# Mutating a minibinder against a DUF2528 family protein

The starting design is a 74-residue minibinder that meets its target, a DUF2528 family protein, with two helices and a strand.

Target sequence: MKLFHTSPNKIEKVSKFGNFDDCLFFSTNVYEMSACETITYSIDAEEMRFIEACDLHDDQVISEIAERFGIDLDDAESLLDGSDSVWNHDFGDADADWFIQARRGECAKKMGFDGCEDHDEQGAVFIIHMFGRESILVKE

Starting binder: GYIDVEVEIEMEIPDAKEVVKKIQEKAEEAAKEFGLTKETKENLIKTLLRVADQFFGGGEPFSFTLKHRVPNLN

Predicted structure:
């Protein structure tokens, strides 16, 4: 299974503490976008193990979500696994959605997976931790 | 069928909170213009965040236009 990531810059190192932690987003289809200059990378995900959001569970990640939004652990777990949405809450906005996406990547890593699988209207997307394994990126 | 919604994000001084704010503002504008459902708008925001992450990483100015295909609900 071949996955794609498009970047405006050459990727040599992924930051462990970047804006989305140590993860990169990949998709089965290259997003249709335009910018001054971009580089498309691919990875062979045939041997990678993915977990869907609905199966995510990690006590530490759930606690981080509960603390971030000031909610109880049951509600935090529901946001993590997708049975509830940040958009159903007073704190729901793009920032909250971004935080949950990053926590799903962290949770998948803690559970021993390469990443978390999700979907959007453009196809399947994967949040994959990439710190320390940038060498599997192939410039297209 | 489907329609193509084009959303342009331009950041002269990238900051994580400003990128998120801009994305939400532009998605709200597109949702109003094209009559998007709440769910479709939320999916557009999610996709824009994923694309912006690919561009944001270095604190450098960036600009992109995403062509996002959504169901035509008319």
């Amino acid at each position: 299974m071949k996955l794609f990531h498009t970047s405006p810059n050459k990727i040599e190192k992924v930051s462990k503490f970047g804006n989305f932690d140590d993860c990169l987003f990949f998709s089965t289809n290259v997003y249709e976008m335009s910018a001054c200059e971009t580089i498309t990378y691919s990875i062979d995900a045939e041997e990678m193990r993915f977990i869907e959001a609905c199966d995510l569970h990690d006590d530490q990640v759930i606690s981080e979500i509960a603390e971030r939004f000031g909610i109880d652990l049951d509600d935090a777990e529901s946001l993590l696994d997708g049975s509830d949405s940040v958009w159903n809450h007073d704190f729901g906005d793009a920032d909250a959605d971004w935080f949950i996406q990053a926590r799903r990547g962290e949770c998948a890593k803690k559970m021993g997976f390469d990443g978390c699988e999700d979907h959007d209207e453009q196809g399947a997307v994967f949040i994959i931790h990439m710190f320390g394994r940038e060498s599997i990126l192939v410039k297209e | 069928g489907y329609i193509d919604v084009e959303v342009e994000i331009e950041m002269e001084i990238p900051d994580a909170k400003e990128v998120v704010k801009k994305i939400q503002e532009k998605a709200e504008e597109a949702a109003k213009e094209f009559g998007l459902t709440k769910e479709t708008k939320e999916n557009l925001i999610k996709t824009l965040l994923r694309v912006a992450d690919q561009f944001f990483g270095g604190g450098e100015p960036f600009s992109f236009t995403l062509k996002h295909r959504v169901p035509n609900l008319n």

The binder's second helix supplies most of the interface, with R50 forming salt bridges to target D118 and D120. Its first helix rests against target A94, D95 and W98, while its second strand pairs with the backbone of target E32 and S34. All structures and binding outcomes here are computed predictions, not experimental measurements.

Each round mutates the current lead, initially the starting design, and only improvements are carried forward.

## Round 1: L49S

Binder L49, in the second helix, lies against target D97 and W98. Relative to the current lead, L49S makes the predicted interaction neither stronger nor weaker. Serine still touches W98, suggesting that leucine's full bulk is dispensable.

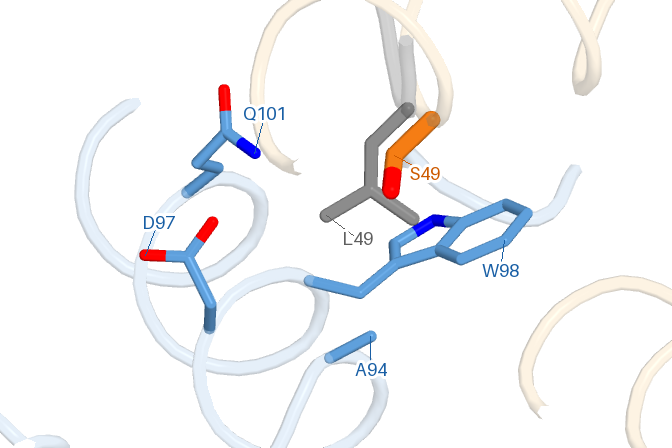
L49S, with the old side chain gray, the new one orange, and target A94, D97, W98 and Q101 blue. In every panel, a dashed line is a polar contact in that particular model; the description keeps to bonds found in a majority of the models.

## Round 2: K38R

Binder K38, in the second helix, only grazes target W87 and N88. Calculations indicate that K38R is neutral toward complex formation. Arginine finds no lasting partner, probably because the position is peripheral.

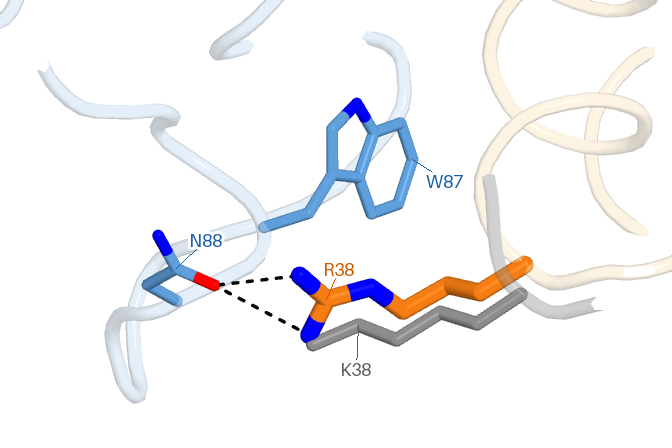
K38R beside target W87 and N88.

## Round 3: D53Q

Binder D53, in the second helix, rests on target F20. Judged against the current lead, D53Q confers diminished predicted binding. Glutamine additionally reaches target F25 and W98, but the binder shifts and its Q24 loses packing against target D93 and A94. The local gain may come at the expense of overall fit.

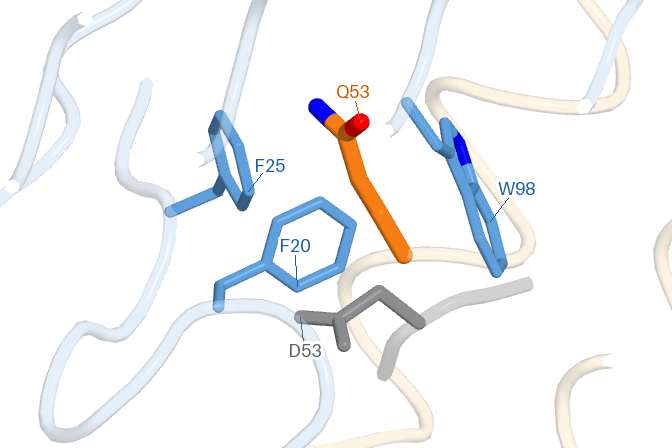
D53Q with target F20, F25 and W98.

## Round 4: L49F and G57T

Binder L49 contacts target D97 and W98, while G57, farther along the helix, has no stable partner. Next to the current lead, this variant is predicted to bind worse. It cannot be placed reliably on the target, so contacts offer no explanation.

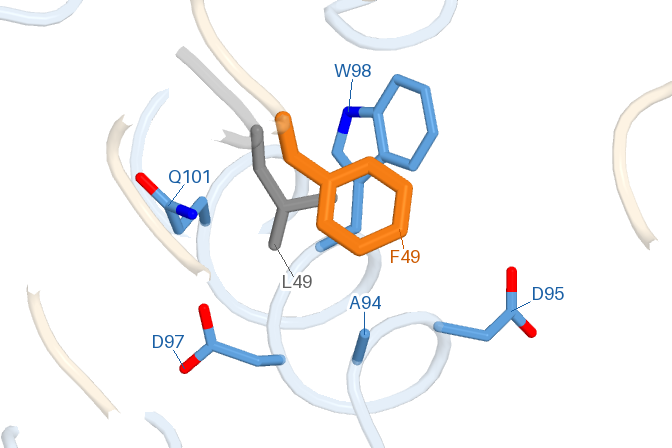
L49F with target A94, D97, W98 and Q101.

## Round 5: R50Y and L66Q

Binder R50 pairs with target D118 and D120, and strand residue L66 skims target Y31, E32 and M33. Together, the mutations yield a looser binder in the model. No dependable binding geometry emerges. Removing a positive charge beside two aspartates is a plausible cause, though L66Q may contribute.

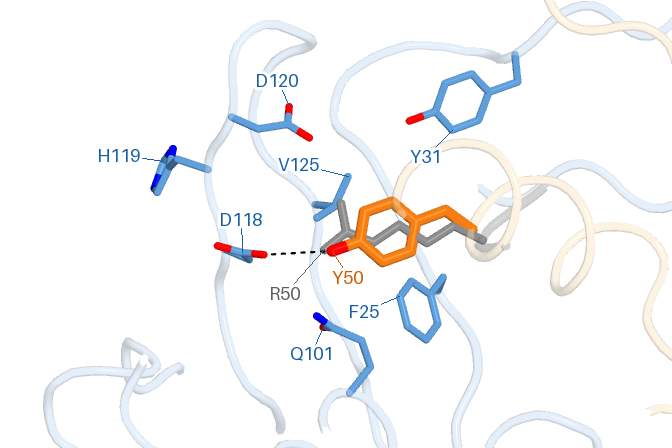
R50Y with target F25, Q101, D118 and D120.

## Round 6: T47Q and H68Y

Binder T47, in the second helix, touches target Y31 and hydrogen-bonds to D120; strand residue H68 bonds to target E121 and Q122. The pair leaves the predicted interaction about as strong as the current lead's. The bonds to D120 and Q122 disappear, but tyrosine lies against E121 and Q122, perhaps compensating.

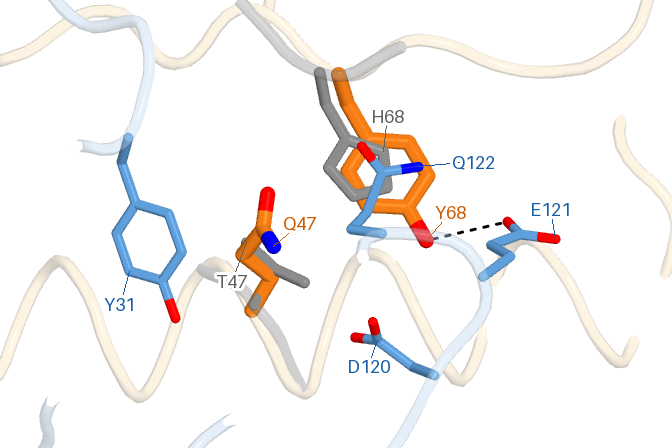
T47Q and H68Y with target Y31, D120, E121 and Q122.

## Round 7: K38W

Binder K38 sits just within reach of target W87 and N88. By calculation, K38W neither favors nor disfavors the complex. Like arginine, tryptophan makes no persistent contact, consistent with a position outside the working interface.

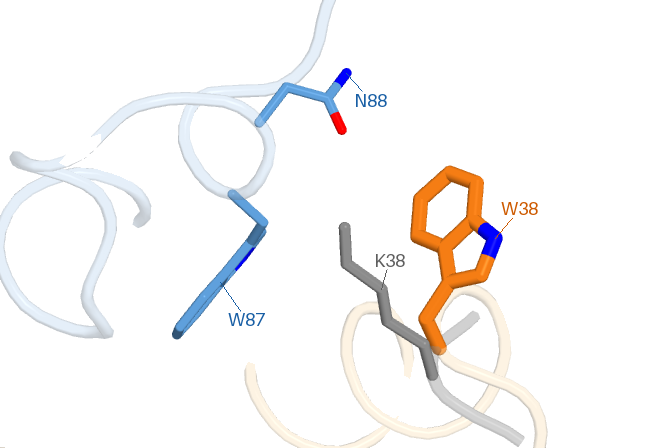
K38W beside target W87 and N88.

## Round 8: A16Y

Binder A16, in the first helix, brushes target W98. Judged against the current lead, A16Y confers no appreciable change in predicted binding. Tyrosine leans on W98 and hydrogen-bonds to target D95, and the contacts do not explain why this brings no benefit.

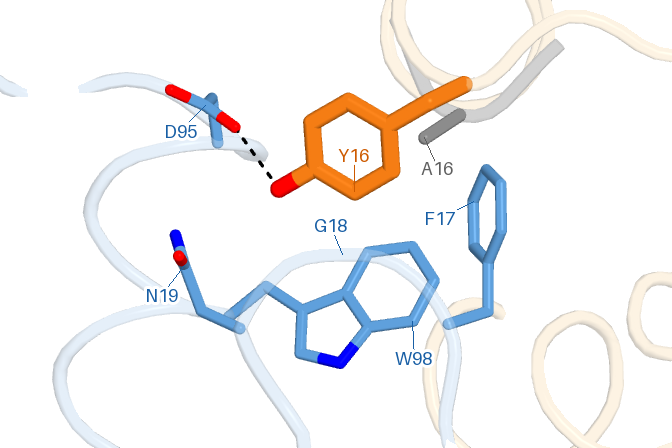
A16Y near target F17, N19, D95 and W98.

## Round 9: F56L and G57R

In the binder's second helix, F56 touches target N19 and G57 is unengaged. The double variant is predicted to bind better and becomes the current lead. Leucine meets target W98, while arginine contacts target L24 and hydrogen-bonds to the backbone of C23. Arginine's long reach and hydrogen-bond donors suit backbone carbonyls, but either mutation could account for the gain.

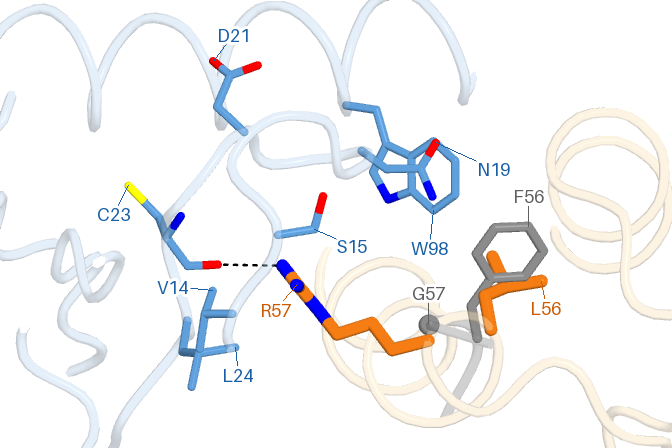
F56L and G57R with target N19, C23, L24 and W98.

## Round 10: V20I and F64L

Binder V20, in the first helix, sits against target A94, D95 and W98; strand residue F64 grazes target S34 and A35. The mutations yield a binder computed to be equivalent to the current lead. Isoleucine keeps valine's partners and leucine finds target M33, so these conservative exchanges appear tolerated.

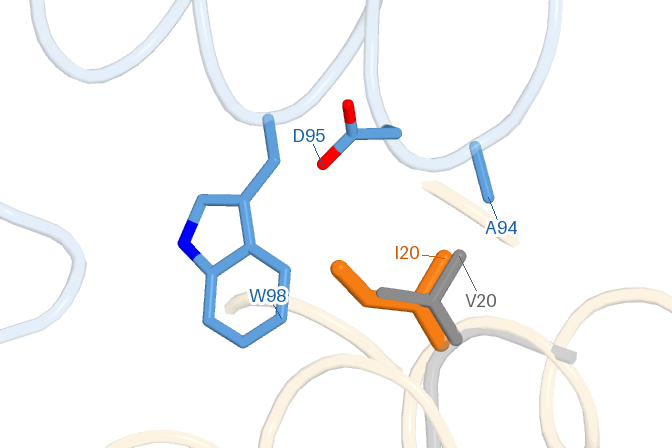
V20I with target A94, D95 and W98.

## Round 11: Q54P

Binder Q54, in the second helix, touches target H5 and hydrogen-bonds to the backbone of T6. Q54P makes the predicted interaction stronger and joins the current lead. Proline gives up that bond and nestles against target H5 and S7, while binder R57 gains a bond to the backbone of target D21. Proline usually disrupts helices, but here its compact, rigid ring may help position neighboring residues.

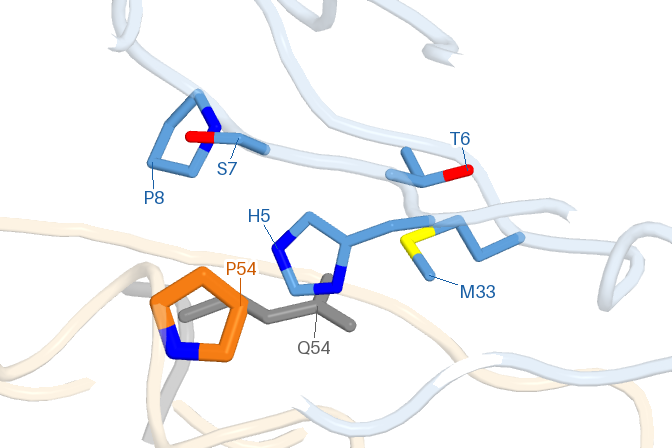
Q54P with target H5, T6, S7 and P8.

## Round 12: V20A and L56K

Binder V20 contacts target A94, D95 and W98, and binder L56 also meets W98. Calculations indicate that the pair favors complex formation, and both enter the current lead. Alanine keeps valine's partners, whereas lysine scarcely reaches target F17 and N19. Binder Q24 gains contact with target W87, and binder D53 bonds to the backbone of target N19. Less bulk around W98 may allow closer seating, though neither mutation is tested alone.

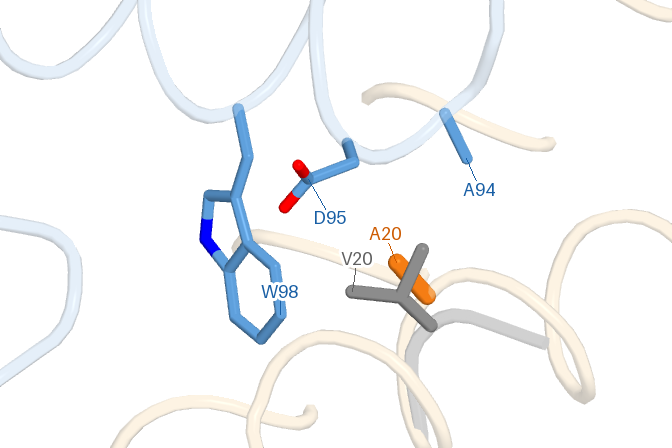
V20A with target A94, D95 and W98.

## Round 13: L49F

Binder L49 now lies against target A94, D97 and W98. Judged against the current lead, L49F confers diminished binding in the model. Phenylalanine loses D97, and binder A20 loses its packing against target A94 and W98. The larger ring may prop the first helix away.

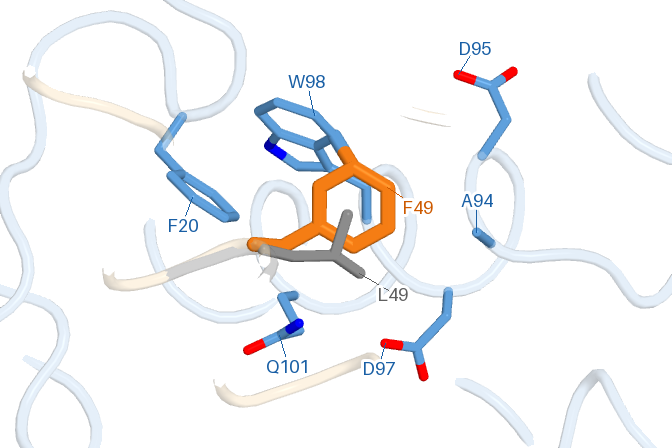
L49F among target F20, A94, D97 and W98.

## Round 14: E42M and F55Y

In the binder's second helix, E42 touches target W87, and F55 fits among target P8, M33, A35 and T38. Next to the current lead, this variant is expected to bind worse. Methionine retains W87, but tyrosine loses T38, and binder D53 and R57 lose bonds to target N19 and S15, respectively. A hydroxyl may suit this largely nonpolar site poorly, although E42M could share responsibility.

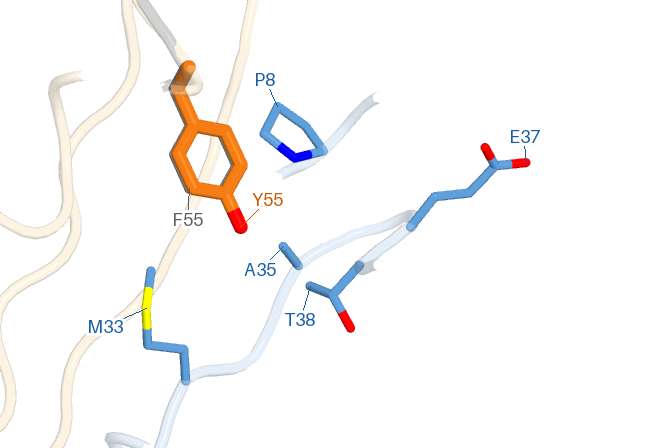
F55Y with target P8, M33, A35 and T38.

## Round 15: T47R and P54Q

Binder T47 rests on target Y31, and binder P54 on target H5 and S7. The mutations yield a binder predicted to be looser than the current lead. Arginine pairs with target D120 and glutamine bonds to H5 and S7, yet binder R50 trades its salt bridge with target D118 for one with D120. Given round 11, losing proline probably contributes.

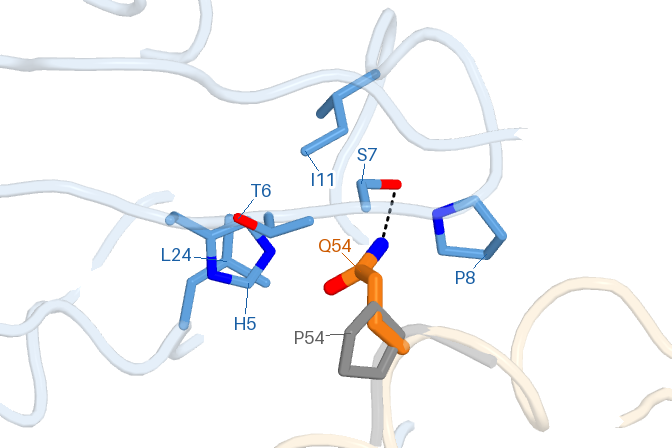
P54Q with target H5, T6, S7 and P8.

## Round 16: R57Y and H68T

Binder R57 bonds to the backbone of target S15, D21 and C23, while binder H68 contacts target Y31 and Q122. Relative to the current lead, the pair makes the predicted interaction far weaker. Tyrosine only skims target N19 and W98; threonine keeps a bond to Q122 but loses histidine's packing. Losing arginine's hydrogen bonds is a likely cause, possibly compounded by H68T.

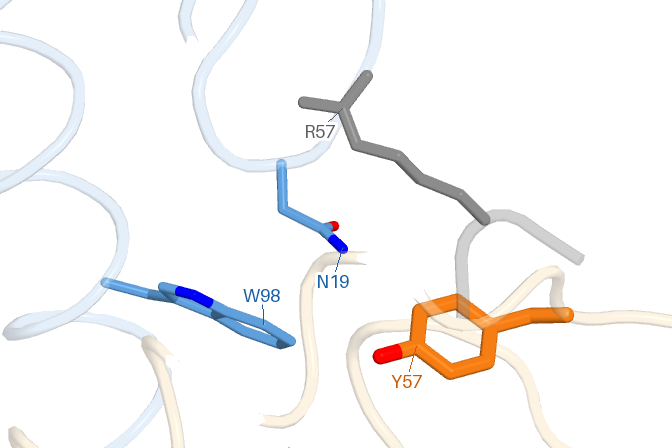
R57Y near target N19 and W98, with the old binder overlaid on the new pose.

## Round 17: R57Q and F64I

Binder R57 holds the target backbone at S15, D21 and C23, and binder F64 now lies on target M33. Calculations indicate that the pair disfavors complex formation. Glutamine hardly reaches target G18 and N19, while isoleucine contacts target A35 instead of M33. The result again suggests that arginine matters, without isolating it.

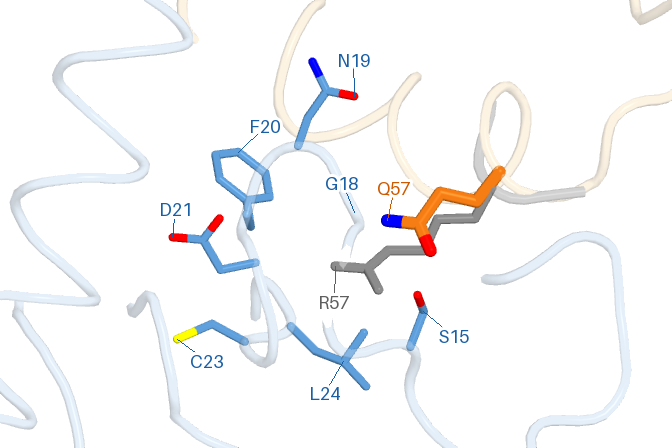
R57Q with target S15, G18, N19, D21 and C23.

## Round 18: L49H and H68R

Binder L49 meets target A94, D97 and W98, and binder H68 meets target Y31 and Q122. Judged against the current lead, the pair confers poorer predicted binding. Arginine adds salt bridges to target D120 and E121, and histidine bonds to the A94 backbone, but binder V19 and A20 lose their packing against W98. As with phenylalanine, a ring at position 49 may displace the first helix.

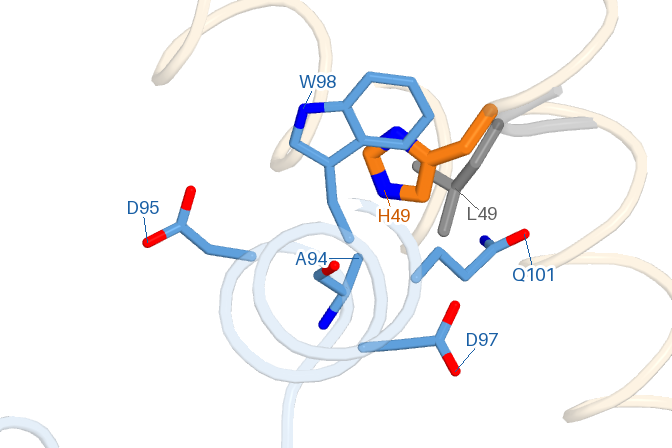
L49H with target A94, D97, W98 and Q101.

## Round 19: Q24Y and D53S

Binder Q24, in the first helix, touches target W87 and D93 and bonds to the A94 backbone; binder D53 engages target N19 and F20. Next to the current lead, this variant is predicted to bind far worse. Tyrosine keeps only W87. Serine stays by N19 and F20, but binder P54 and F55 each lose some packing. The disturbance seems to spread, and neither mutation can be singled out.

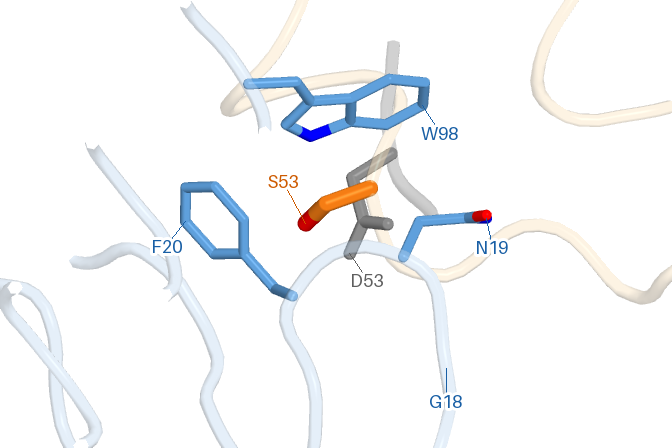
D53S with target G18, N19, F20 and W98.

## What the target favors

The best design is the lead from round 12, carrying V20A, Q54P, F56K (by way of leucine) and G57R. It is predicted to bind far better than the start, with a confidently modelled interface.

Final binder: GYIDVEVEIEMEIPDAKEVAKKIQEKAEEAAKEFGLTKETKENLIKTLLRVADPFKRGGEPFSFTLKHRVPNLN

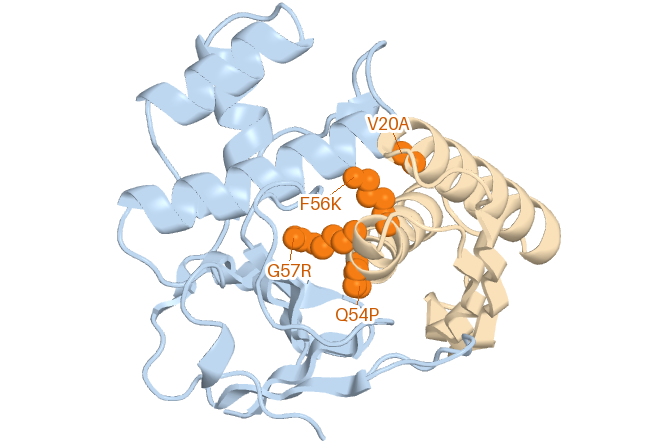
The final complex, with the target pale blue, the binder pale orange and side chains differing from the start as orange spheres.

The predictions favor a second helix with two arginine anchors: R50 facing the acidic patch around target D118, and R57 reaching the target backbone at S15, D21 and C23. Between them, they favor aspartate at binder position 53, proline at 54 against target H5 and S7, and phenylalanine at 55 beside target P8 and M33. Support for R50, F55 and R57 comes from paired mutations and is less direct than that for P54.

Around target A94 and W98, the favored binder has modest side chains, A20 and L49, with Q24 supplying a hydrogen bond. Binder T65 and K67 pair through their backbones with target S34 and E32, whereas binder position 38 appears permissive.

The predictions argue against rings at binder position 49, glutamine at 53 and replacement of either arginine. Added hydrogen bonds or salt bridges are no assurance of better predicted binding when established contacts elsewhere give way.